# Mutating an antibody Fv against a heavy-metal-associated domain

The target was a heavy-metal-associated domain-containing protein from a Gemmatimonadaceae bacterium. The binding site spanned parts of its helices, the adjoining loops and nearby strand residues. The binder was an antibody Fv, made of heavy and light variable domains.

Target sequence: MPRFVTVARIAGMRSVHCTRAVYTALASLEGVATVDVVIGQATIEHDGRATEPAIRGGVELAGYELLETSEERQRTLPLL

Starting binder: VH: EVQLQQSGTVLARPGTSVKMSCKASGYTFTRKALHWVKQRPGQGLEWIGSIFPGVGLTNYKQKFKGKAKLTAVTSASTAYMEVNSLTNEDSAVYYCTRRSFPTLFDYWGQGTLVTVSA VL: DIQMTQTTSSLSASLGDRVTIGCRASQDIDDDLNWYQQKPDGAVRLLIYYADKLQSGVPSRFSGSGSGTHFSLTISNLEQEDIGTYFCHQHLEFPWTFGSGTKLEIK

Modelled complex:
């Protein structure tokens, strides 16, 4: 169950072809549950192991530049 | 100034392995990928693969998977490439180069010549 | 894989000439195309990135143009130091690939 959502802003993504490369790189990172990529941004649900250095490595190896990340902890609502 | 200093010429026999180095200076080693490029004598450049040193993530051209192994020692700011099971086809100059945005391969090492002969 | 073709393998020109080196991609690569110079001693440097942007420290007599599948590198006012081999490089998708190179000689 993912406990975190990280939004990554990415430079160098110029077309929809770029989104597949970024998706593949980020989806293979340890602890990642889901990845959603649009031009300029990835949204990553993970268990805390997708740290900024790991995300930077994936983005850089895909051929792009990580500009910034913002991470939020997800809350699970209790069952009634 | 950014510099990539590569190890010296290697004379090797077929069937052996070679491990060459690329020592980086002038930038934060763990924040940029290093790529490796092969050039056979009288021929063009061929991309081998890349490593992101801080977390050890790698990406390889398919033909080099299992043939080349990329590693890095962050405390020494040094990347390594090991090429195994050497044949005459592995005789080449091997370059390391830094990937940067937006320029990509903005700095190159001087190359390491590997000659494989019986 | 994307193939990069440099049809001219060698080119001979005189000092002061304007030379143009071509590069063709096997599919549309937008402007994800760089040019590199390899000197006779093997040293490699970046000249042009994103098809037409000049790298810092590279003389303005170098210029690039093109997009999609057809690209060119132009050297105006050719100088002795421009001897070497010129490679194009696509970085749209892995594996990243280079052209076979164009060797430039001064006659």
């Amino acid at each position: 169950m993912p406990r975190f959502v990280t939004v990554a802003r990415i430079a160098g993504m110029r077309s929809v072809h770029c989104t597949r490369a970024v998706y593949t790189a980020l989806a293979s990172l340890e602890g990642v549950a889901t990845v959603d990529v649009v031009i300029g941004q990835a949204t990553i649900e993970h268990d805390g192991r997708a740290t900024e250095p790991a995300i930077r490595g994936g983005v850089e190896l895909a051929g792009y530049e990580l500009l910034e990340t913002s991470e939020e902890r997800q809350r699970t609502l209790p069952l009634l | 100034e950014v510099q990539l200093q590569q190890s010296g010429t290697v004379l090797a026999r077929p069937g052996t392995s070679v491990k060459m180095s690329c020592k980086a200076s002038g930038y934060t080693f763990t924040r940029k990928a290093l790529h490796w490029v092969k050039q056979r004598p009288g021929q063009g450049l061929e991309w081998i693969g890349s490593i992101f040193p801080g977390v050890g993530l790698t990406n390889y051209k398919q033909k080099f998977k299992g043939k080349a192994k990329l590693t890095a020692v962050t405390s020494a700011s040094t990347a390594y490439m090991e090429v195994n099971s050497l044949t005459n086809e592995d005789s080449a100059v091997y370059y390391c180069t830094r990937r940067s945005f937006p320029t990509l391969f903005d700095y190159w090492g001087q190359g390491t010549l590997v000659t494989v002969s019986a | 894989d994307i193939q990069m073709t440099q049809t001219t393998s060698s080119l001979s020109a005189s000092l002061g000439d304007r030379v143009t080196i071509g590069c063709r991609a096997s599919q549309d690569i937008d402007d994800d195309l760089n040019w590199y110079q390899q000197k006779p001693d093997g040293a490699v440097r970046l000249l042009i990135y994103y098809a037409d942007k000049l790298q810092s420290g590279v003389p303005s007599r170098f210029s690039g143009s093109g997009s999609g599948t057809h690209f060119s590198l132009t050297i105006s006012n050719l100088e002795q130091e421009d001897i070497g081999t010129y490679f194009c490089h696509q970085h749209l998708e892995f594996p990243w690939t280079f052209g076979s190179g164009t060797k430039l000689e001064i006659k």

Every structure and effect on binding described here came from computation, not experiment. A script chose the mutations, and each round was compared with the parent sequence, meaning the best design so far. Numbering is sequential along each chain rather than following an antibody scheme. Binder residues are labelled heavy or light, and unlabelled residues belong to the target.

## Round 1: heavy Val55Leu

Heavy Val55, in CDR-H2, rested against the target's Pro53. The binder bearing Val55Leu was predicted to engage the target far less tightly than the parent sequence, and the mutation was dropped.

No reliable bound structure emerged, so there were no new contacts to explain the loss. Leucine is also hydrophobic, but it is longer and branches further from the backbone, a shape that may have fitted poorly.

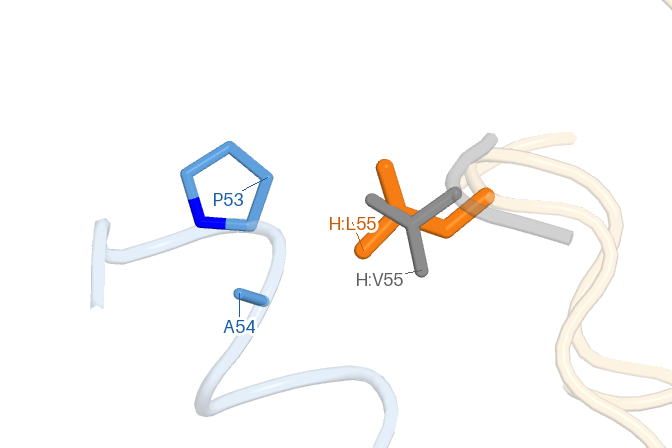
Heavy Val55Leu beside target Pro53 and Ala54, with the old side chain gray, the new one orange and target residues blue. Here and below, any dashes link polar atoms that lie close in one sampled model; a bond that most other predictions lack is treated as absent in the text.

## Round 2: heavy Ser50Ile and Val55Arg

Heavy Ser50, in CDR-H2, only grazed the target's Leu61, while heavy Val55 lay against Pro53. Bearing isoleucine and arginine at these positions, the binder was predicted to bind much less strongly, and neither was kept.

The variant could not be placed confidently on the target. Isoleucine may have crowded the space around the serine, or arginine's charge may have suited the nonpolar proline poorly.

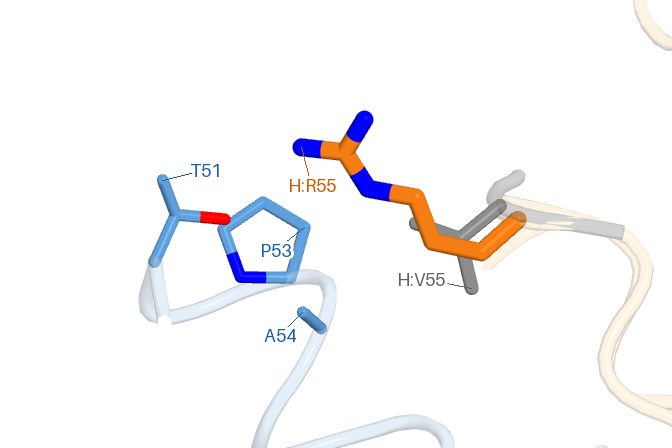
Heavy Val55Arg overlaid on the parent's pose, near target Thr51, Pro53 and Ala54.

## Round 3: heavy Leu57Pro and light Asp31Glu

Heavy Leu57, in CDR-H2, packed against the target's Leu29 and Gly57. Light Asp31, in CDR-L1, formed a salt bridge with Arg14. In the computational screen, the pair of mutations was predicted to weaken binding greatly and was discarded.

The binding arrangement became uncertain. Proline restricts the backbone and lacks leucine's reach, while glutamate moves the negative charge further out. Either could have disturbed an existing contact.

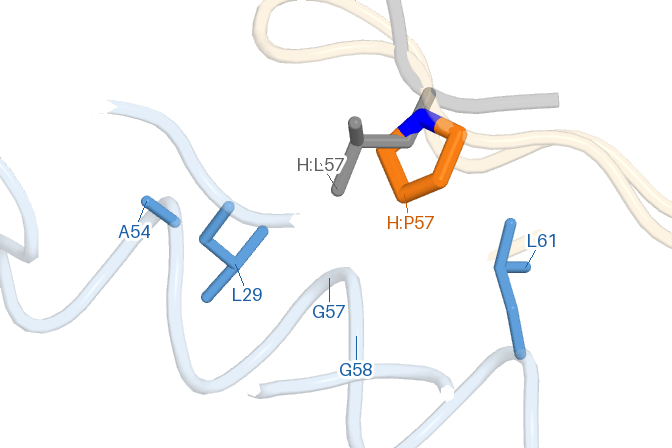
Heavy Leu57Pro near target Leu29, Ala54, Gly57, Gly58 and Leu61.

## Round 4: heavy Arg31Phe and Phe52Leu

Heavy Arg31, in CDR-H1, sat near the target's similarly charged Arg56. Heavy Phe52, in CDR-H2, covered Arg56, Gly57, Glu60 and Leu61. With both mutations, the binder was expected to bind far less strongly, so the parent sequence stayed.

No dependable pose was found. Removing a charge repulsion should help in principle, but losing a broad ring against the helix may have cost more. The new heavy Phe31 could also have been at fault.

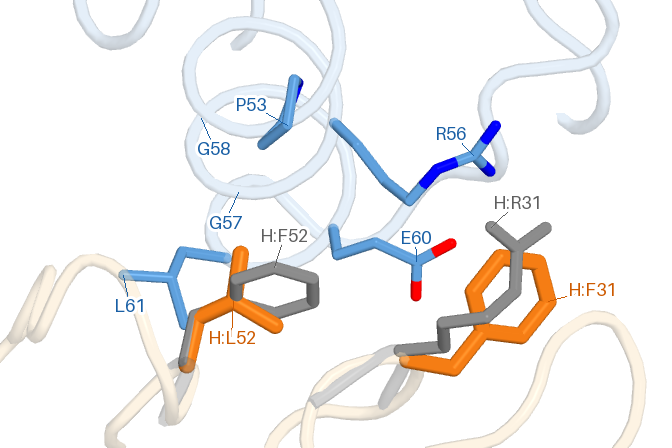
Heavy Arg31Phe and Phe52Leu overlaid on the parent's pose, near target Pro53, Arg56, Gly57, Gly58, Glu60 and Leu61.

## Round 5: light Phe94Ile

Light Phe94, in CDR-L3, packed against the target's Leu61 and Ala62. Replacing it with isoleucine improved the predicted affinity, and this variant became the parent sequence.

Light Ile94 only brushed those same residues, so added contact did not explain the gain. Perhaps the smaller hydrophobic side chain let neighboring loops settle more comfortably.

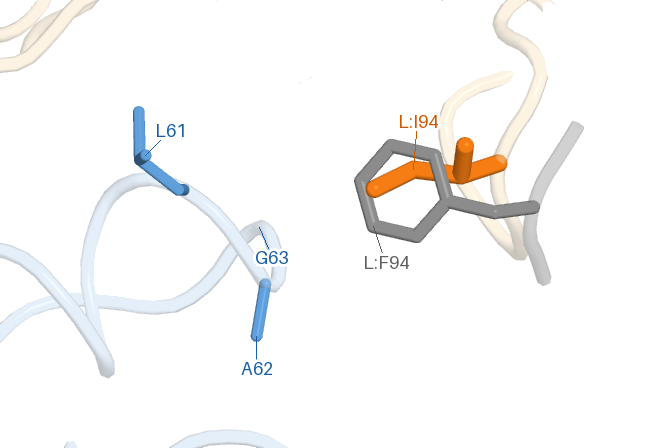
Light Phe94Ile beside target Leu61, Ala62 and Gly63.

## Round 6: light Asp32Glu and Ile94Met

Light Asp32, in CDR-L1, made a salt bridge with the target's Arg14, and light Ile94 lightly touched Leu61 and Ala62. Modelled binding after these mutations was reduced, and both were set aside.

Light Met94 packed on Ala62, but light Glu32 only skimmed Arg14. Keeping the charge had not preserved the salt bridge, probably because the longer side chain changed its geometry. Methionine's flexibility may also have carried a cost.

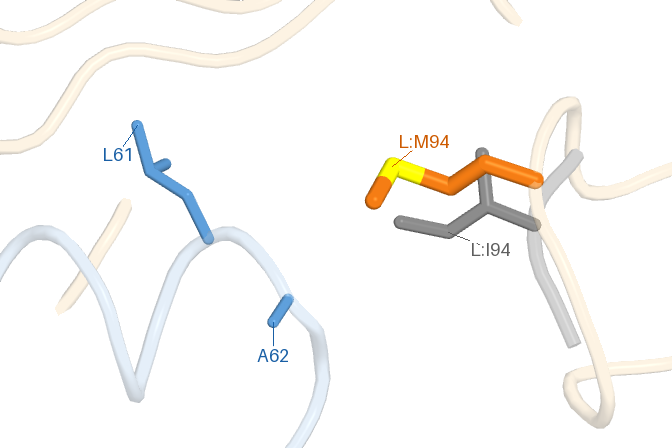
Light Ile94Met beside target Leu61 and Ala62.

## Round 7: heavy Arg99Ser and Phe101Trp

Both positions lay in CDR-H3. Heavy Arg99 formed a salt bridge with the target's Glu60, packed against Gly63 and Tyr64, and hydrogen-bonded to their backbone. Heavy Phe101 touched Ala11 and Glu65. The binder bearing both mutations was predicted to engage the target far more tightly, and it became the parent sequence.

Heavy Ser99 scarcely reached Glu60, while heavy Trp101 spread across Ala11, Gly12, Tyr64 and Glu65. Heavy Ala33 gained packing on Glu60 and Leu61, and heavy Leu57 reached Leu61, although light Asp32 lost its salt bridge to Arg14. Removing the long arginine may have let the heavy chain sit closer while tryptophan covered more surface. Together these changes apparently outweighed the lost polar contacts, but neither could be credited alone.

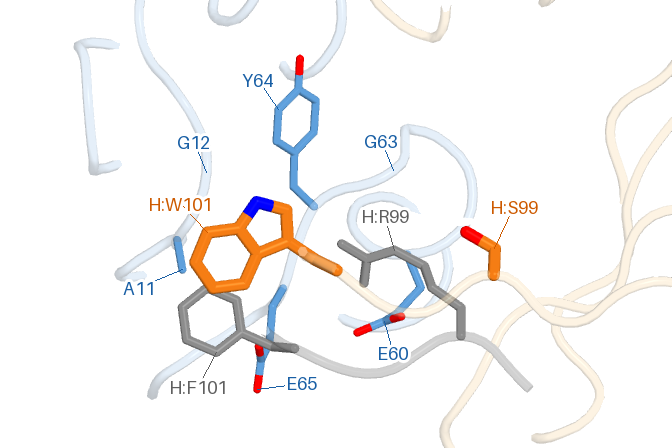
Heavy Arg99Ser and Phe101Trp near target Ala11, Gly12, Glu60, Gly63, Tyr64 and Glu65.

## Round 8: heavy Leu104Met and light Asp30Ala

Heavy Leu104, in CDR-H3, lay against the target's Gly63. Light Asp30, in CDR-L1, hydrogen-bonded to Ser15. Bearing these mutations, the binder was predicted to bind less strongly and was not carried forward.

Heavy Met104 still packed on Gly63, but light Ala30 made no lasting contact, and heavy Ala33 lost its packing on Glu60 and Leu61. Alanine's side chain cannot hydrogen-bond, which offered one likely cause alongside the looser heavy-chain fit.

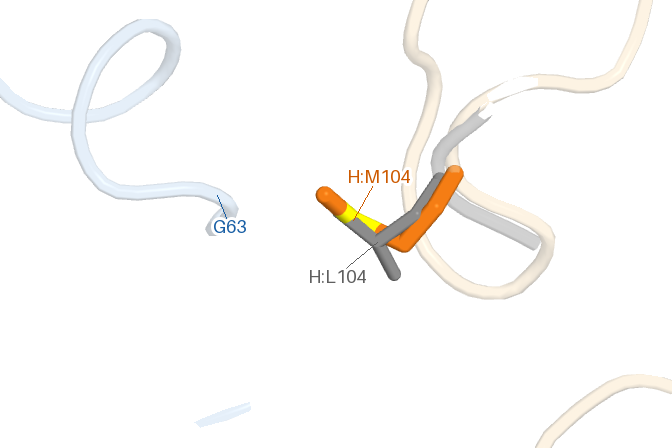
Heavy Leu104Met beside target Gly63.

## Round 9: heavy His35Asn and light Asp30Ala

Heavy His35, in CDR-H1, made marginal contact with the target's Leu61, and light Asp30 held its hydrogen bond to Ser15. The screen predicted that this combination would weaken binding, so the parent sequence was retained.

Neither new side chain touched the target consistently. Heavy Ala33 again lost Glu60 and Leu61, and heavy Leu57 lost Leu61. Sharing light Asp30Ala with the previous round suggested that the aspartate mattered, though it was never mutated alone.

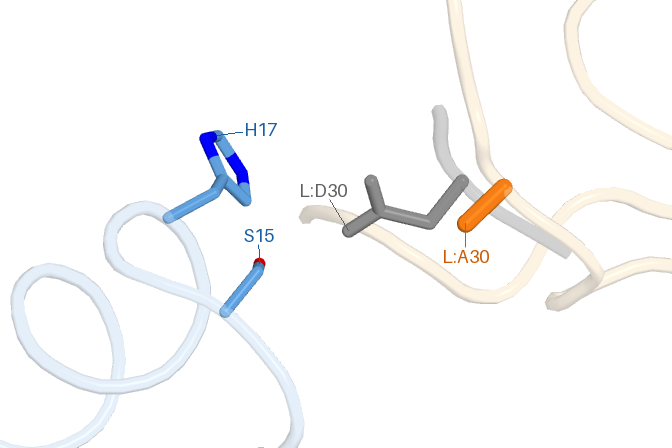
Light Asp30Ala near target Ser15 and His17.

## Round 10: heavy Leu104Gln

Heavy Leu104 provided nonpolar packing against the target's Gly63. With glutamine in its place, the binder was expected to bind less strongly, and leucine stayed.

Heavy Gln104 kept the packing and added a hydrogen bond to the Gly63 backbone. Burying an amide means stripping away water, and that bond may not have repaid the cost. Glutamine, like the methionine tried earlier, is also more flexible than leucine.

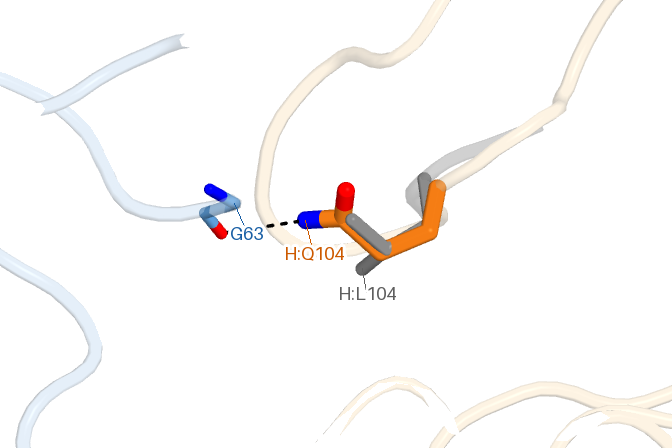
Heavy Leu104Gln beside target Gly63.

## Round 11: heavy Val55Leu and Trp101Phe

Heavy Val55 touched the target's Pro53, while heavy Trp101 covered Ala11, Gly12, Tyr64 and Glu65. Together the mutations sharply weakened the predicted affinity and were rejected.

Heavy Leu55 reached Ala54 as well as Pro53, and heavy Phe101 kept tryptophan's partners, but heavy Leu57 lost Leu61. These modest shifts hardly explained so large a drop. Val55Leu had already fared badly alone, so the smaller ring could not safely be blamed.

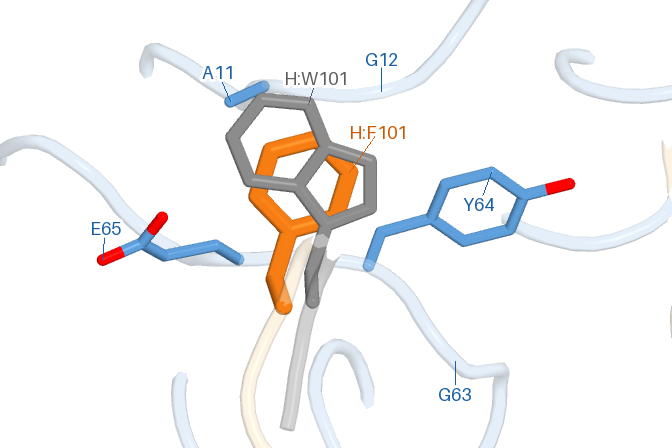
Heavy Trp101Phe near target Ala11, Gly12, Gly63, Tyr64 and Glu65.

## Round 12: heavy Ser50Asn and Leu57Tyr

Heavy Ser50 sat just within reach of the target's Leu61, and heavy Leu57 packed against Leu29, Gly57 and Leu61. Modelled binding after these mutations was greatly reduced, leaving the parent sequence in place.

No convincing complex was obtained. Both replacements were larger, and they may have crowded the surface around Leu61.

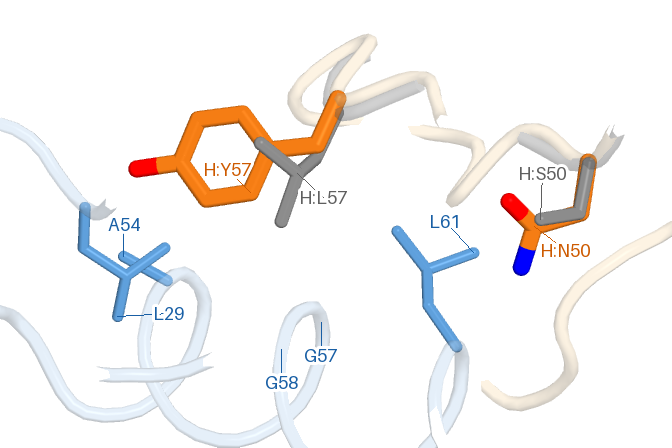
Heavy Ser50Asn and Leu57Tyr overlaid on the parent's pose, near target Leu29, Ala54, Gly57, Gly58 and Leu61.

## Round 13: heavy Val55Ala and Trp101Leu

Heavy Val55 met the target's Pro53, and heavy Trp101 lay across Ala11, Gly12, Tyr64 and Glu65. The binder bearing these two smaller side chains was predicted to engage the target less tightly and was dropped.

Both replacements kept the same partners, while heavy Leu57 lost Leu61. Smaller side chains can touch the same residues yet bury less surface, which may have accounted for the decline.

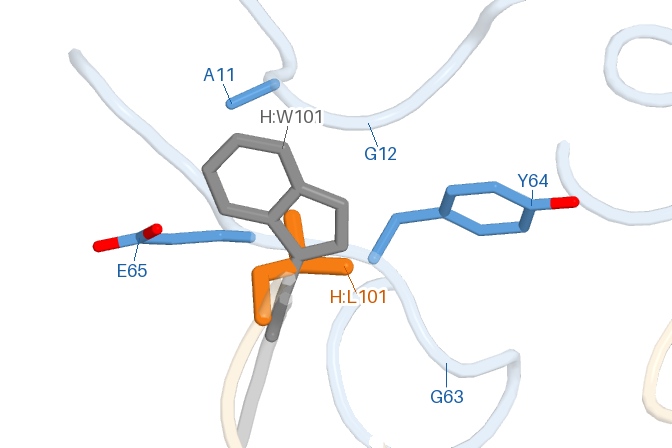
Heavy Trp101Leu near target Ala11, Gly12, Gly63, Tyr64 and Glu65.

## Round 14: heavy Ser50Leu

Heavy Ser50 had only a glancing contact with the target's Leu61. Bearing leucine here, the binder was predicted to bind far less strongly, and the mutation was discarded.

The variant had no trustworthy pose. This single mutation echoed the pairs containing isoleucine or asparagine at heavy position 50, suggesting that there was little room beyond serine.

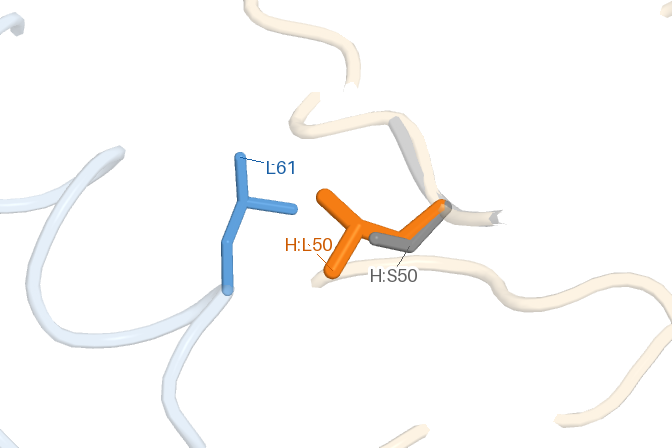
Heavy Ser50Leu overlaid on the parent's pose, near target Leu61.

## Round 15: heavy Ser50Gly and Val55Tyr

Heavy Ser50 grazed the target's Leu61, and heavy Val55 packed on Pro53. In the screen, this pair was predicted to strengthen binding, and it became the parent sequence.

Heavy Gly50 still only grazed Leu61, while heavy Tyr55 covered Pro53 and Ala54. Heavy Asn59 gained packing on Leu61, and light Leu92 on Cys18. Glycine may have freed space, and aromatic rings often stack well on proline. Leucine had reached the same two residues without a predicted benefit, so ring shape or the accompanying glycine probably mattered more than reach.

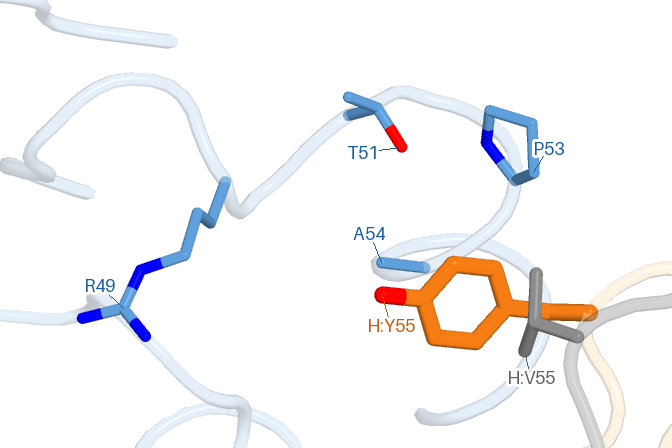
Heavy Val55Tyr near target Arg49, Thr51, Pro53 and Ala54.

## The resulting design

The best design overall carried heavy Ser50Gly, Val55Tyr, Arg99Ser and Phe101Trp, plus light Phe94Ile. It had a confidently modelled interface and was predicted to bind far better than the starting binder.

Final binder: VH: EVQLQQSGTVLARPGTSVKMSCKASGYTFTRKALHWVKQRPGQGLEWIGGIFPGYGLTNYKQKFKGKAKLTAVTSASTAYMEVNSLTNEDSAVYYCTRSSWPTLFDYWGQGTLVTVSA VL: DIQMTQTTSSLSASLGDRVTIGCRASQDIDDDLNWYQQKPDGAVRLLIYYADKLQSGVPSRFSGSGSGTHFSLTISNLEQEDIGTYFCHQHLEIPWTFGSGTKLEIK

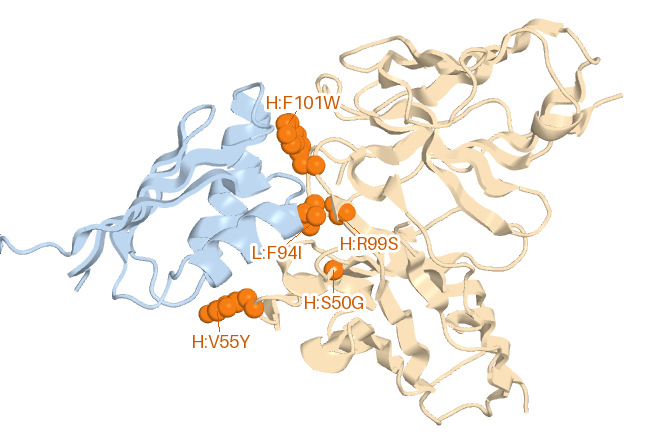
The whole final complex, with the target pale blue, the binder pale orange and side chains that differ from the start as orange spheres.

## What the target wanted from a binder

The predictions favored close, largely nonpolar packing along the target helix from Pro53 to Ala62. Heavy Phe52 and Leu57 covered this surface, with heavy Ala33 and Asn59 also meeting Leu61. Heavy Tyr55 on Pro53 and Ala54 was favored together with glycine at heavy 50.

Beyond the helix, they favored tryptophan at heavy 101, across Ala11, Gly12, Tyr64 and Glu65, paired with a small serine at heavy 99. Heavy Leu104 and light Trp96 packed on Gly63, and isoleucine was preferred to phenylalanine at light 94. The polar contacts that remained were light Asp31's salt bridge to Arg14 and light Asp30's hydrogen bond to Ser15. Light Tyr50 packed on Arg14, and light Leu92 on His17 and Cys18.

The clearest predicted liabilities were leucine at heavy 50 or 55 and glutamine at heavy 104. Paired mutations also cautioned against other enlargements at heavy 50, smaller residues at heavy 52 or 101, proline or tyrosine at heavy 57, and altering the light-chain aspartates. Overall, the predictions favored a snug fit over simply adding hydrogen bonds or preserving every salt bridge.